A binder for this site on the Apea-like HEPN domain-containing protein from Bacteroidota faced a problem of mixed chemistry. The surface was mostly helical, with aromatic and aliphatic side chains lying close to both acidic and basic ones. Covering the greasy groups meant approaching charges that needed either a partner or continued access to water.

Target sequence: MSFRSLNKKYDFLDNTRIILDFKFDPIKAYLDSSEGMIITQEKELDAKYDKWNKEHGQNPEIPSAFDIYEMEILNSSEFPNILNQSIYLTVYSTFEKEFFELCEWCRKAENLKIGPKDIKEQGYIGQCRKYIIKVLNVNLDTLNEKWTEIKKYQLIRNSIAHNNGMINSPKDDILKFIEKSSGISFEIEKSCIKIESIDFLKTMIDKLTDFLSETAEKIMTEKNKACT

Starting design, a helical minibinder of 84 residues: SSALEVAIAFVDRVLQVGIMDDDDRAFLRELKSALEDEIEEGGSEDEEDMKEILAIIDALLEGGPSDDEIDELAEILDEIKKRQ

Predicted starting complex, target first:
């Protein structure tokens, strides 16, 4: 007889982090590859600019390096933000899916008819959290600080997905979050987010993974305790 | 981790819960592909264990296993876990 019937009911959640890491690993690898490509392109453009300026920059009868390379400079200066905002949406969607899957595993394990989709709450991640608290009867108070950070990531996702990266009349809490975060900034004149470094996205993945892993651990601990 | 470590963890979860949906089957296919790629690259000390976990994944994907089949697959998985 296998020890399956002797295992604690929710031990299936024990390895949640390694599954999450596997699902985020391709995104992390892509981040590194995309950064390398952008850096190479910037170096090549800088070299062209400097060469032109050295050879022709003092001659008013010849177009300046800026005149020659203006459009390429403008376009390439936007590449980091364009790419990083796109990858942000993929990271957030992966997180949303995995949060739903965590709830669905619990629903299947208890053979419940009600899932997170049936919960009245604003936003999919809010439905998942409320499902865990109200339907699974798990206390998530120790995760409230992390949840506040998750809601900041949700606000940024909504900005990118629905408002062209703009936050109109941003509150102090989101501005402080951006200020404390590496690789992201807020341009006041345009009221828009700029994600300038993959470091922001790597930190985001780590924070989202920590949140889901700790939520799974809390579910496992409380549900297994209730069964004894 | 390796595709083997993830496959062991996910298959273990499936066998403990006893129910799969279409998203779970899709992920099993992704794990199957990752394991097959590692086997093709060669040189892994874990190749026999990878082939055994692939057999479990194939059995899970061919249809909903009965309770007896779940118990049998779980025993095979437990032997893989002991070697890891």
């Amino acid at each position: 007889m296998s020890f399956r019937s002797l295992n604690k009911k929710y031990d299936f959640l024990d390895n949640t982090r390694i599954i999450l890491d596997f699902k985020f690993d391709p995104i992390k690898a892509y981040l590194d590859s995309s950064e390398g490509m952008i850096i190479t392109q910037e170096k090549e453009l800088d070299a062209k600019y400097d060469k032109w300026n050295k050879e022709h920059g003092q001659n008013p009868e010849i177009p300046s390096a800026f005149d020659i390379y203006e459009m390429e400079i403008l376009n390439s200066s936007e590449f980091p933000n364009i790419l990083n905002q796109s990858i942000y949406l993929t990271v957030y969607s992966t997180f949303e899916k995995e949060f739903f899957e965590l709830c669905e595993w619990c629903r299947k394990a208890e053979n419940l008819k009600i899932g997170p989709k049936d919960i009245k709450e604003q936003g999919y991640i809010g439905q998942c959290r409320k499902y865990i608290i109200k339907v699974l009867n798990v206390n998530l108070d120790t995760l409230n600080e992390k949840w506040t950070e998750i809601k900041k990531y949700q606000l940024i996702r909504n900005s990118i997905a629905h408002n062209n990266g703009m936050i109109n009349s941003p509150k102090d809490d989101i501005l402080k979050f951006i200020e404390k975060s590496s690789g992201i900034s807020f341009e006041i004149e345009k009221s828009c987010i700029k994600i300038e470094s993959i470091d922001f996205l790597k930190t985001m993945i780590d924070k989202l993974t920590d949140f889901l892993s700790e939520t799974a651990e809390k579910i496992m601990t409380e549900k297994n305790k209730a069964c004894t | 981790s390796s595709a083997l470590e993830v496959a062991i963890a996910f298959v273990d979860r499936v066998l403990q819960v006893g129910i799969m949906d279409d998203d779970d089957r899709a992920f099993l296919r992704e794990l199957k592909s990752a394991l097959e790629d590692e086997i093709e690259e060669g040189g892994s000390e874990d190749e026999e264990d990878m082939k055994e976990i692939l057999a479990i994944i194939d059995a899970l994907l061919e249809g909903g296993p009965s309770d007896d089949e779940i118990d049998e697959l779980a025993e095979i998985l437990d032997e893989i876990k002991k070697r890891q």

All the structures and binding outcomes described here were computed, and none was measured.

In the starting model, the binder's first helix lay across the target's Phe12, Ile18, Ile19 and Trp105. Its second helix reached the target's Phe22, while a cluster of binder aspartates faced Lys97, Glu101, Glu104 and Lys108.

## Round 1: positions 13 and 34

Replacing the binder's arginine 13 with glutamine and alanine 34 with threonine left it about as likely to bind, by the model. Arg13, in the first helix, had rested against the target's Phe12 and Trp105 and hydrogen-bonded to Thr16 and the Phe12 backbone. Glutamine kept the aromatic contacts but lost those bonds, while the binder's Ala9 and Asp12 found new ones to the target's Asn15, perhaps in compensation. Thr34, in the second helix, gave up a marginal touch on the target's Phe22. The starting design remained the running best.

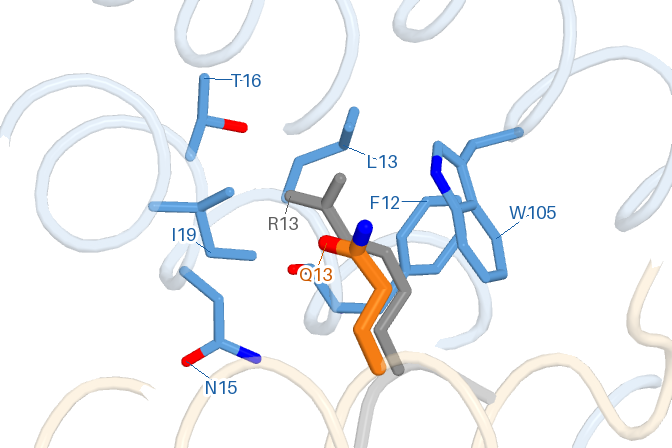
Arginine 13 to glutamine near the target's Phe12, Thr16 and Trp105, with the old side chain gray, the new one orange and target residues blue. The close-ups each come from a single predicted structure, whose polar contacts are dashed; the text goes by what most predictions agree on, which may be fewer bonds.

## Round 2: positions 24 and 78

Aspartate 24 to phenylalanine, with aspartate 78 to valine, made the design less likely to bind in the model and was not kept. Asp24, in the second helix, had touched the target's Trp105 and formed a salt bridge with Lys108, despite lying near Glu101. Phenylalanine contacted both Trp105 and Lys108 but could not pair with the lysine's charge. That loss was a plausible cause, since position 78, in the fourth helix, had no stable contact before or after, though the replacements were not separated.

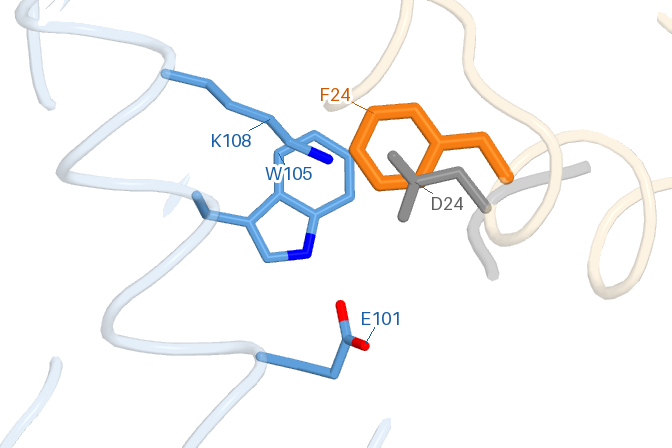
Aspartate 24 to phenylalanine beside the target's Glu101, Trp105 and Lys108.

## Round 3: positions 5 and 27

The model saw no real difference after glutamate 5 to lysine and phenylalanine 27 to tyrosine. Lys5, in the first helix, only grazed the target's Ile18, where glutamate had made fuller contact. In the second helix, Phe27 had spanned the target's Ile19, Phe22 and Lys23, whereas tyrosine retained only Lys23. The thinner contacts did not explain the level outcome, and the running best stood.

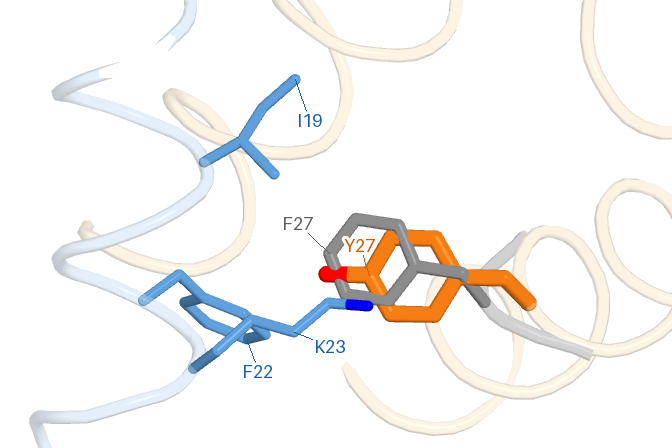
Phenylalanine 27 to tyrosine near the target's Ile19, Phe22 and Lys23.

## Round 4: position 10

With phenylalanine 10 changed to tryptophan alone, predicted binding became far less likely. Both rings, projecting from the first helix, contacted the target's Ile19 and Trp105, but with tryptophan present the binder's Val6 and Phe27 lost their hold on Ile19. The larger indole may have pushed its neighbors away, and new hydrogen bonds to the target's Asn15 evidently did not make up for it. Phenylalanine stayed.

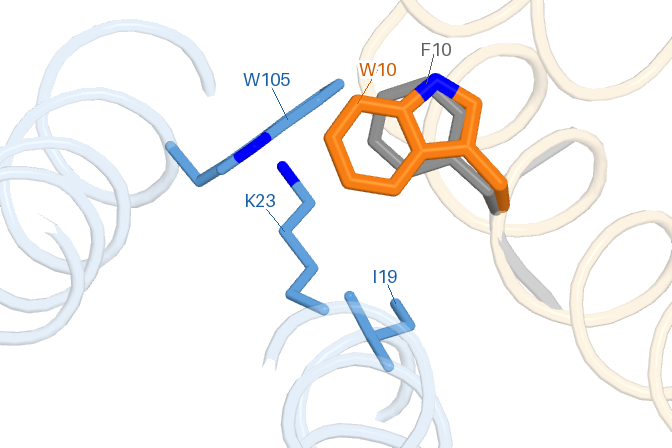
Phenylalanine 10 to tryptophan among the target's Ile19, Lys23 and Trp105.

## Round 5: position 10

Phenylalanine 10 to histidine also left the design much less likely to bind, by the model, and was discarded. The complex could not be placed reliably, so there were no new contacts to read. A smaller, polar ring was presumably a poor substitute between the target's Ile19 and Trp105, where its nitrogens would have wanted hydrogen-bond partners.

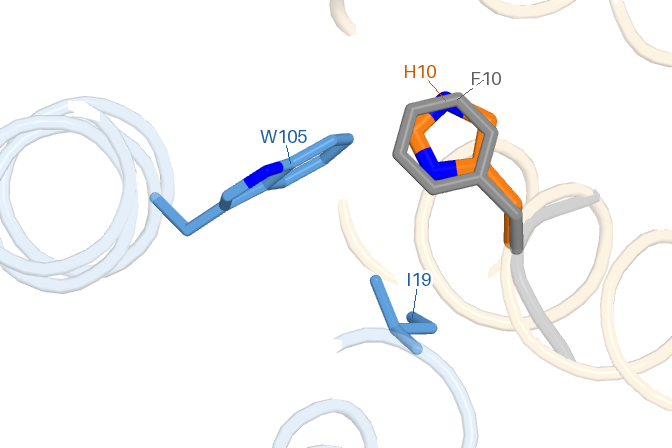
Phenylalanine 10 to histidine with the target's Ile19 and Trp105.

## Round 6: positions 10 and 17

Phenylalanine 10 to tyrosine, together with valine 17 to isoleucine, lowered the modelled likelihood of binding. Tyrosine still met the target's Ile19 and Trp105, but brought a hydroxyl into greasy surroundings. Near the end of the first helix, Ile17 kept valine's contacts with the target's Phe12, Trp105 and Ala109 and lost Lys108. Either addition could have spoiled a close fit, and neither was carried forward.

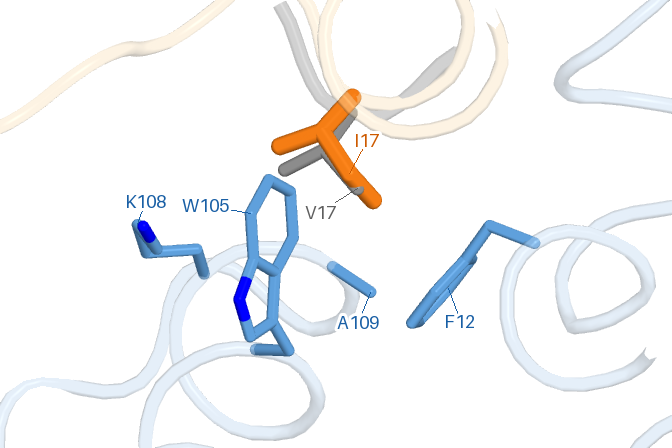
Valine 17 to isoleucine against the target's Phe12, Trp105, Lys108 and Ala109.

## Round 7: positions 23 and 74

After aspartate 23 to serine and alanine 74 to glycine, the design was more likely to bind, by the model. Asp23, early in the second helix, had formed a salt bridge with the target's Lys97 while sitting close to the like charge of Glu101. Serine hydrogen-bonded to both, which probably relieved repulsion, since a neutral hydroxyl can donate and accept. In the fourth helix, Gly74 brushed the target's Arg4, and the binder's Asp78 gained a salt bridge to that arginine. Either region could have contributed, and both replacements entered the running best.

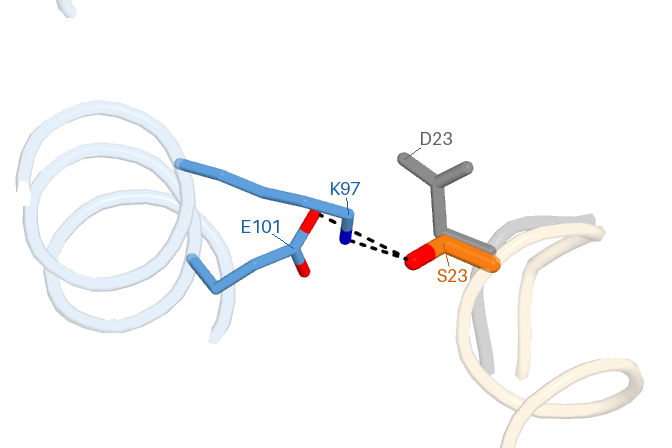
Aspartate 23 to serine beside the target's Lys97 and Glu101.

## Round 8: positions 10 and 31

The predicted chance of binding fell sharply with phenylalanine 10 to methionine and leucine 31 to tyrosine. Methionine reached the target's Trp105 but no longer Ile19, suggesting that a flexible chain could not fill the space as the flat ring had. Tyr31, in the second helix, contacted the target's Phe22 as leucine had, though with added bulk and polarity. The binder's Ser23 also lost its bond to the target's Glu101. The pair was dropped, with the blame unassigned.

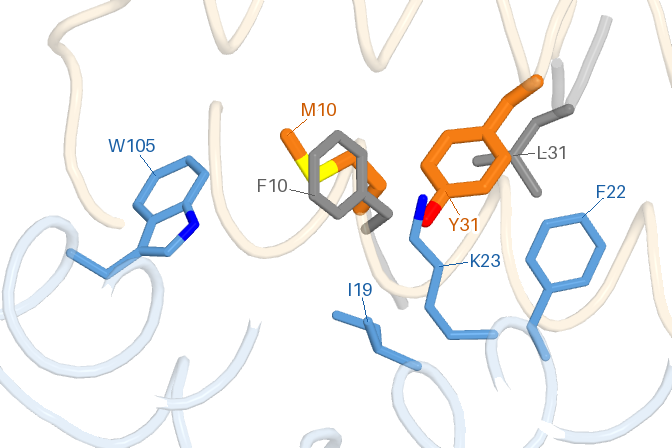
Phenylalanine 10 to methionine and leucine 31 to tyrosine, with the target's Ile19, Phe22, Lys23 and Trp105.

## Round 9: position 6

Valine 6 to alanine, on its own, raised the modelled likelihood of binding and gave a new running best. Val6, early in the first helix, had touched the target's Ile19 and Phe22, and alanine kept only Phe22. The binder's Glu5 slipped off the target's Ile18, while its Ala34 settled against Phe22. Removing the branched side chain may have let the two helices close more comfortably around that ring. Alanine is also the better helix former.

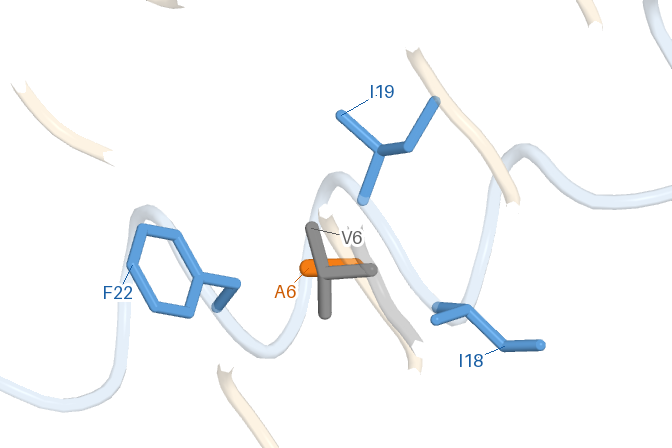
Valine 6 to alanine near the target's Ile18, Ile19 and Phe22.

## Round 10: positions 13 and 30

Arginine 13 to glutamine, this time with glutamate 30 to glutamine, left predicted binding essentially unchanged. Gln13 again stayed against the target's Phe12 and Trp105 without arginine's hydrogen bonds, and the binder's Ala9 and Asp12 again bonded to the target's Asn15. Gln30, in the second helix, made lighter contact with the target's Phe22 than glutamate had. Arginine's charge therefore seemed dispensable, but neither replacement was adopted.

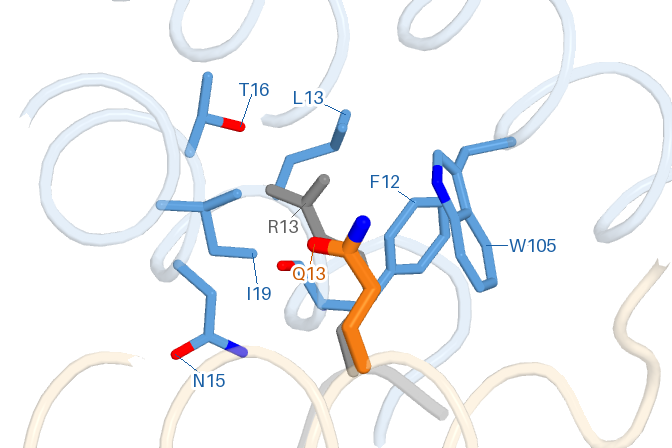
Arginine 13 to glutamine with the target's Phe12, Asn15, Thr16 and Trp105.

## Round 11: positions 74 and 78

Returning glycine 74 to alanine while changing aspartate 78 to glutamine made the binder more likely to bind in the model. Both fourth-helix positions traded the target's Arg4 for Phe3, with Ala74 resting on the ring and Gln78 just reaching it. The binder's Asp12 also lost its salt bridge to Arg4, but its Leu15 and Gln16 gathered against Phe3, and Gln16 reached the target's Asp11. Burying that phenylalanine may have been worth more than exposed ion pairs, and alanine should have steadied the helix. Both replacements were carried forward, their separate contributions unknown.

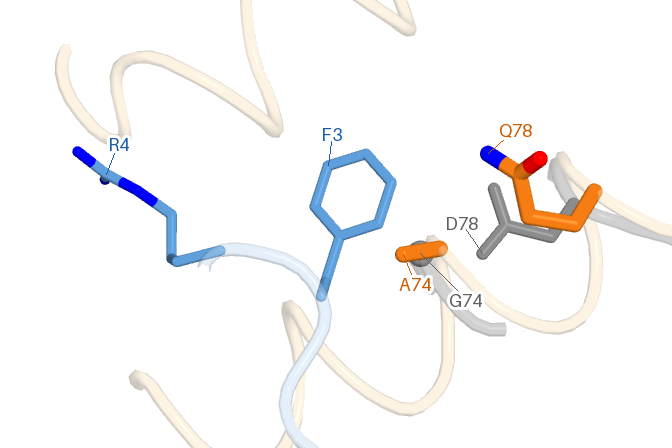
Aspartate 78 to glutamine and glycine 74 to alanine near the target's Phe3 and Arg4.

## Round 12: positions 12 and 21

The design was neither more nor less likely to bind, by the model, with aspartate 12 to serine and aspartate 21 to lysine. Position 12, in the first helix, was marginal either way. Asp21, in the following loop, had paired with the target's Lys108 while lying near Glu101 and Glu104, and lysine instead formed salt bridges with those glutamates. This mixed patch apparently offered partners to either charge, although the binder's Ala9 also lost the target's Asn15 and Ile18, which may have masked a gain. The running best was retained.

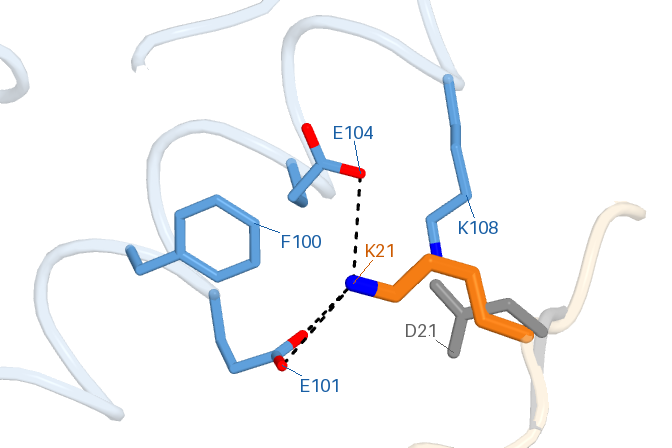
Aspartate 21 to lysine facing the target's Glu101, Glu104 and Lys108.

## Round 13: positions 10 and 16

Phenylalanine 10 to tyrosine with glutamine 16 to asparagine made binding far less likely in the prediction. Tyr10 again contacted the target's Ile19 and Trp105. Gln16, in the first helix, had reached the target's Phe3, Asn7, Asp11 and Phe12 and bonded to the Phe12 backbone, but asparagine, a methylene shorter, held none of them consistently. The binder's Leu15 and Asp71 also let go of the target's N-terminal end. Lost reach probably mattered, though tyrosine was a suspect too, and both were rejected.

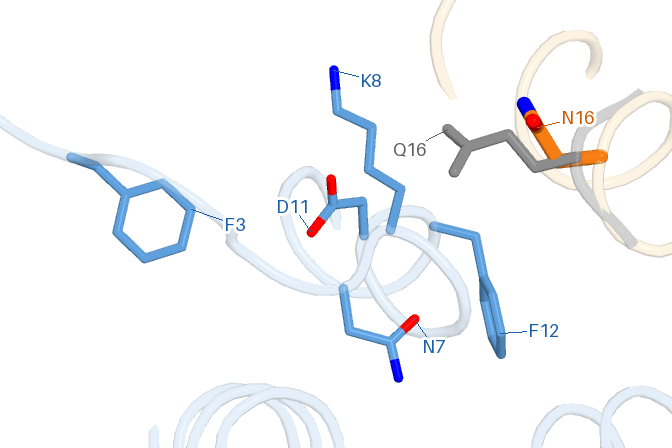
Glutamine 16 to asparagine near the target's Phe3, Asn7, Asp11 and Phe12.

## Round 14: positions 13 and 23

Arginine 13 to methionine and serine 23 to asparagine had no clear effect on the modelled likelihood of binding. Methionine lacked arginine's hydrogen bonds but lay against the target's Phe12, Asn15, Ile19 and Trp105. As with glutamine, this suggested that covering the aromatic rings was the position's main job. Asn23 preserved serine's hydrogen bond to the target's Glu101, consistent with a neutral donor suiting that spot. The running best did not change.

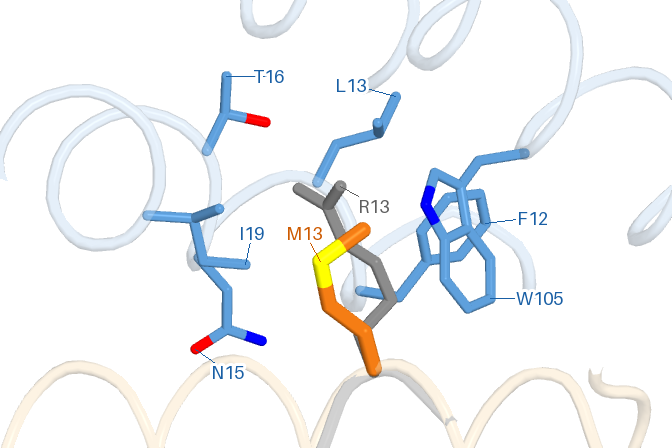
Arginine 13 to methionine among the target's Phe12, Asn15, Ile19 and Trp105.

## Round 15: position 31

By the model, leucine 31 to histidine alone left the design much less likely to bind. Histidine still touched the target's Phe22, and the binder's Glu30 gained a salt bridge to Lys23, but the first helix lost contacts with the target's Phe3, Asn7 and, through Ala9, Ile19. A polar ring may have fitted poorly beside Phe22 and shifted the binder, which would also fit the earlier result involving tyrosine here. Leucine was kept.

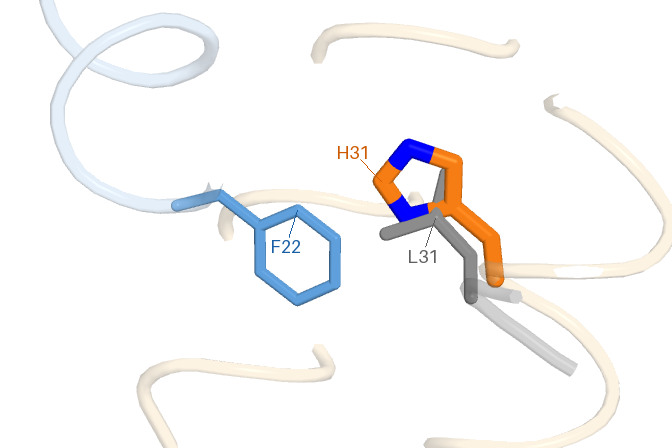
Leucine 31 to histidine against the target's Phe22.

## Round 16: positions 3 and 21

A large drop in the predicted likelihood of binding followed alanine 3 to glutamate and aspartate 21 to proline. Position 3, at the start of the first helix, only skimmed the target's Phe22 in either form. Proline gave up the salt bridge to the target's Lys108 and, unlike lysine, offered no alternative pairing. Its rigid backbone may also have distorted the loop, since the binder's Val14, Leu15 and Gln16 lost contacts with the target's Trp105, Phe3 and Asn7, respectively. Glu3 could not be ruled out as a cause, and neither replacement was kept.

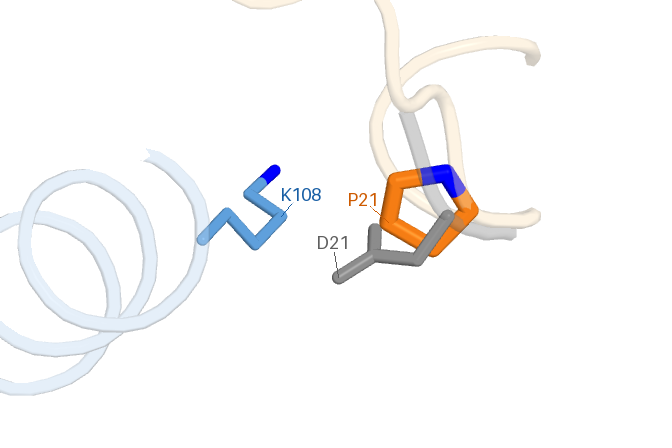
Aspartate 21 to proline beside the target's Lys108.

## The final design

The best design overall came from round 11. It carried valine 6 to alanine, aspartate 23 to serine and aspartate 78 to glutamine, with position 74 back at alanine. By the model, it was far more likely to bind than the starting design, and its interface was predicted with confidence.

Final sequence: SSALEAAIAFVDRVLQVGIMDDSDRAFLRELKSALEDEIEEGGSEDEEDMKEILAIIDALLEGGPSDDEIDELAEILQEIKKRQ

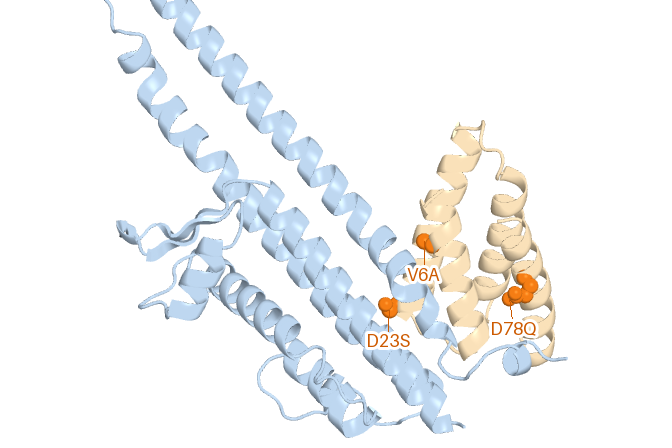
The whole final complex, with the target pale blue, the binder pale orange and the side chains that differ from the start as orange spheres.

## What the target wants

The predictions favored a closely fitted hydrophobic center. The binder's Phe10 lay between the target's Ile19 and Trp105, and every design that altered it fared worse. Val14 and Val17 added cover on Trp105. Around the target's Phe22, the model preferred a small alanine at binder position 6 and leucine at 31, accompanied by Phe27 and Ala34. At the other end, it favored Leu15, the long reach of Gln16 and Ala74 against the target's Phe3, with Gln78 nearby, even at the cost of salt bridges to Arg4.

The polar margin was more forgiving in the predictions. Binder position 13 accepted arginine, glutamine or methionine over the target's Phe12 and Trp105. A neutral hydrogen-bond donor at 23 appeared to suit the target's Glu101, aspartate at 24 paired with Lys108, and position 21 tolerated either charge. The model argued most directly against a larger or more polar ring at 10 and histidine at 31. From paired replacements, and so less certainly, it also disfavored shortening Gln16, putting phenylalanine at 24 and placing proline in the loop at 21.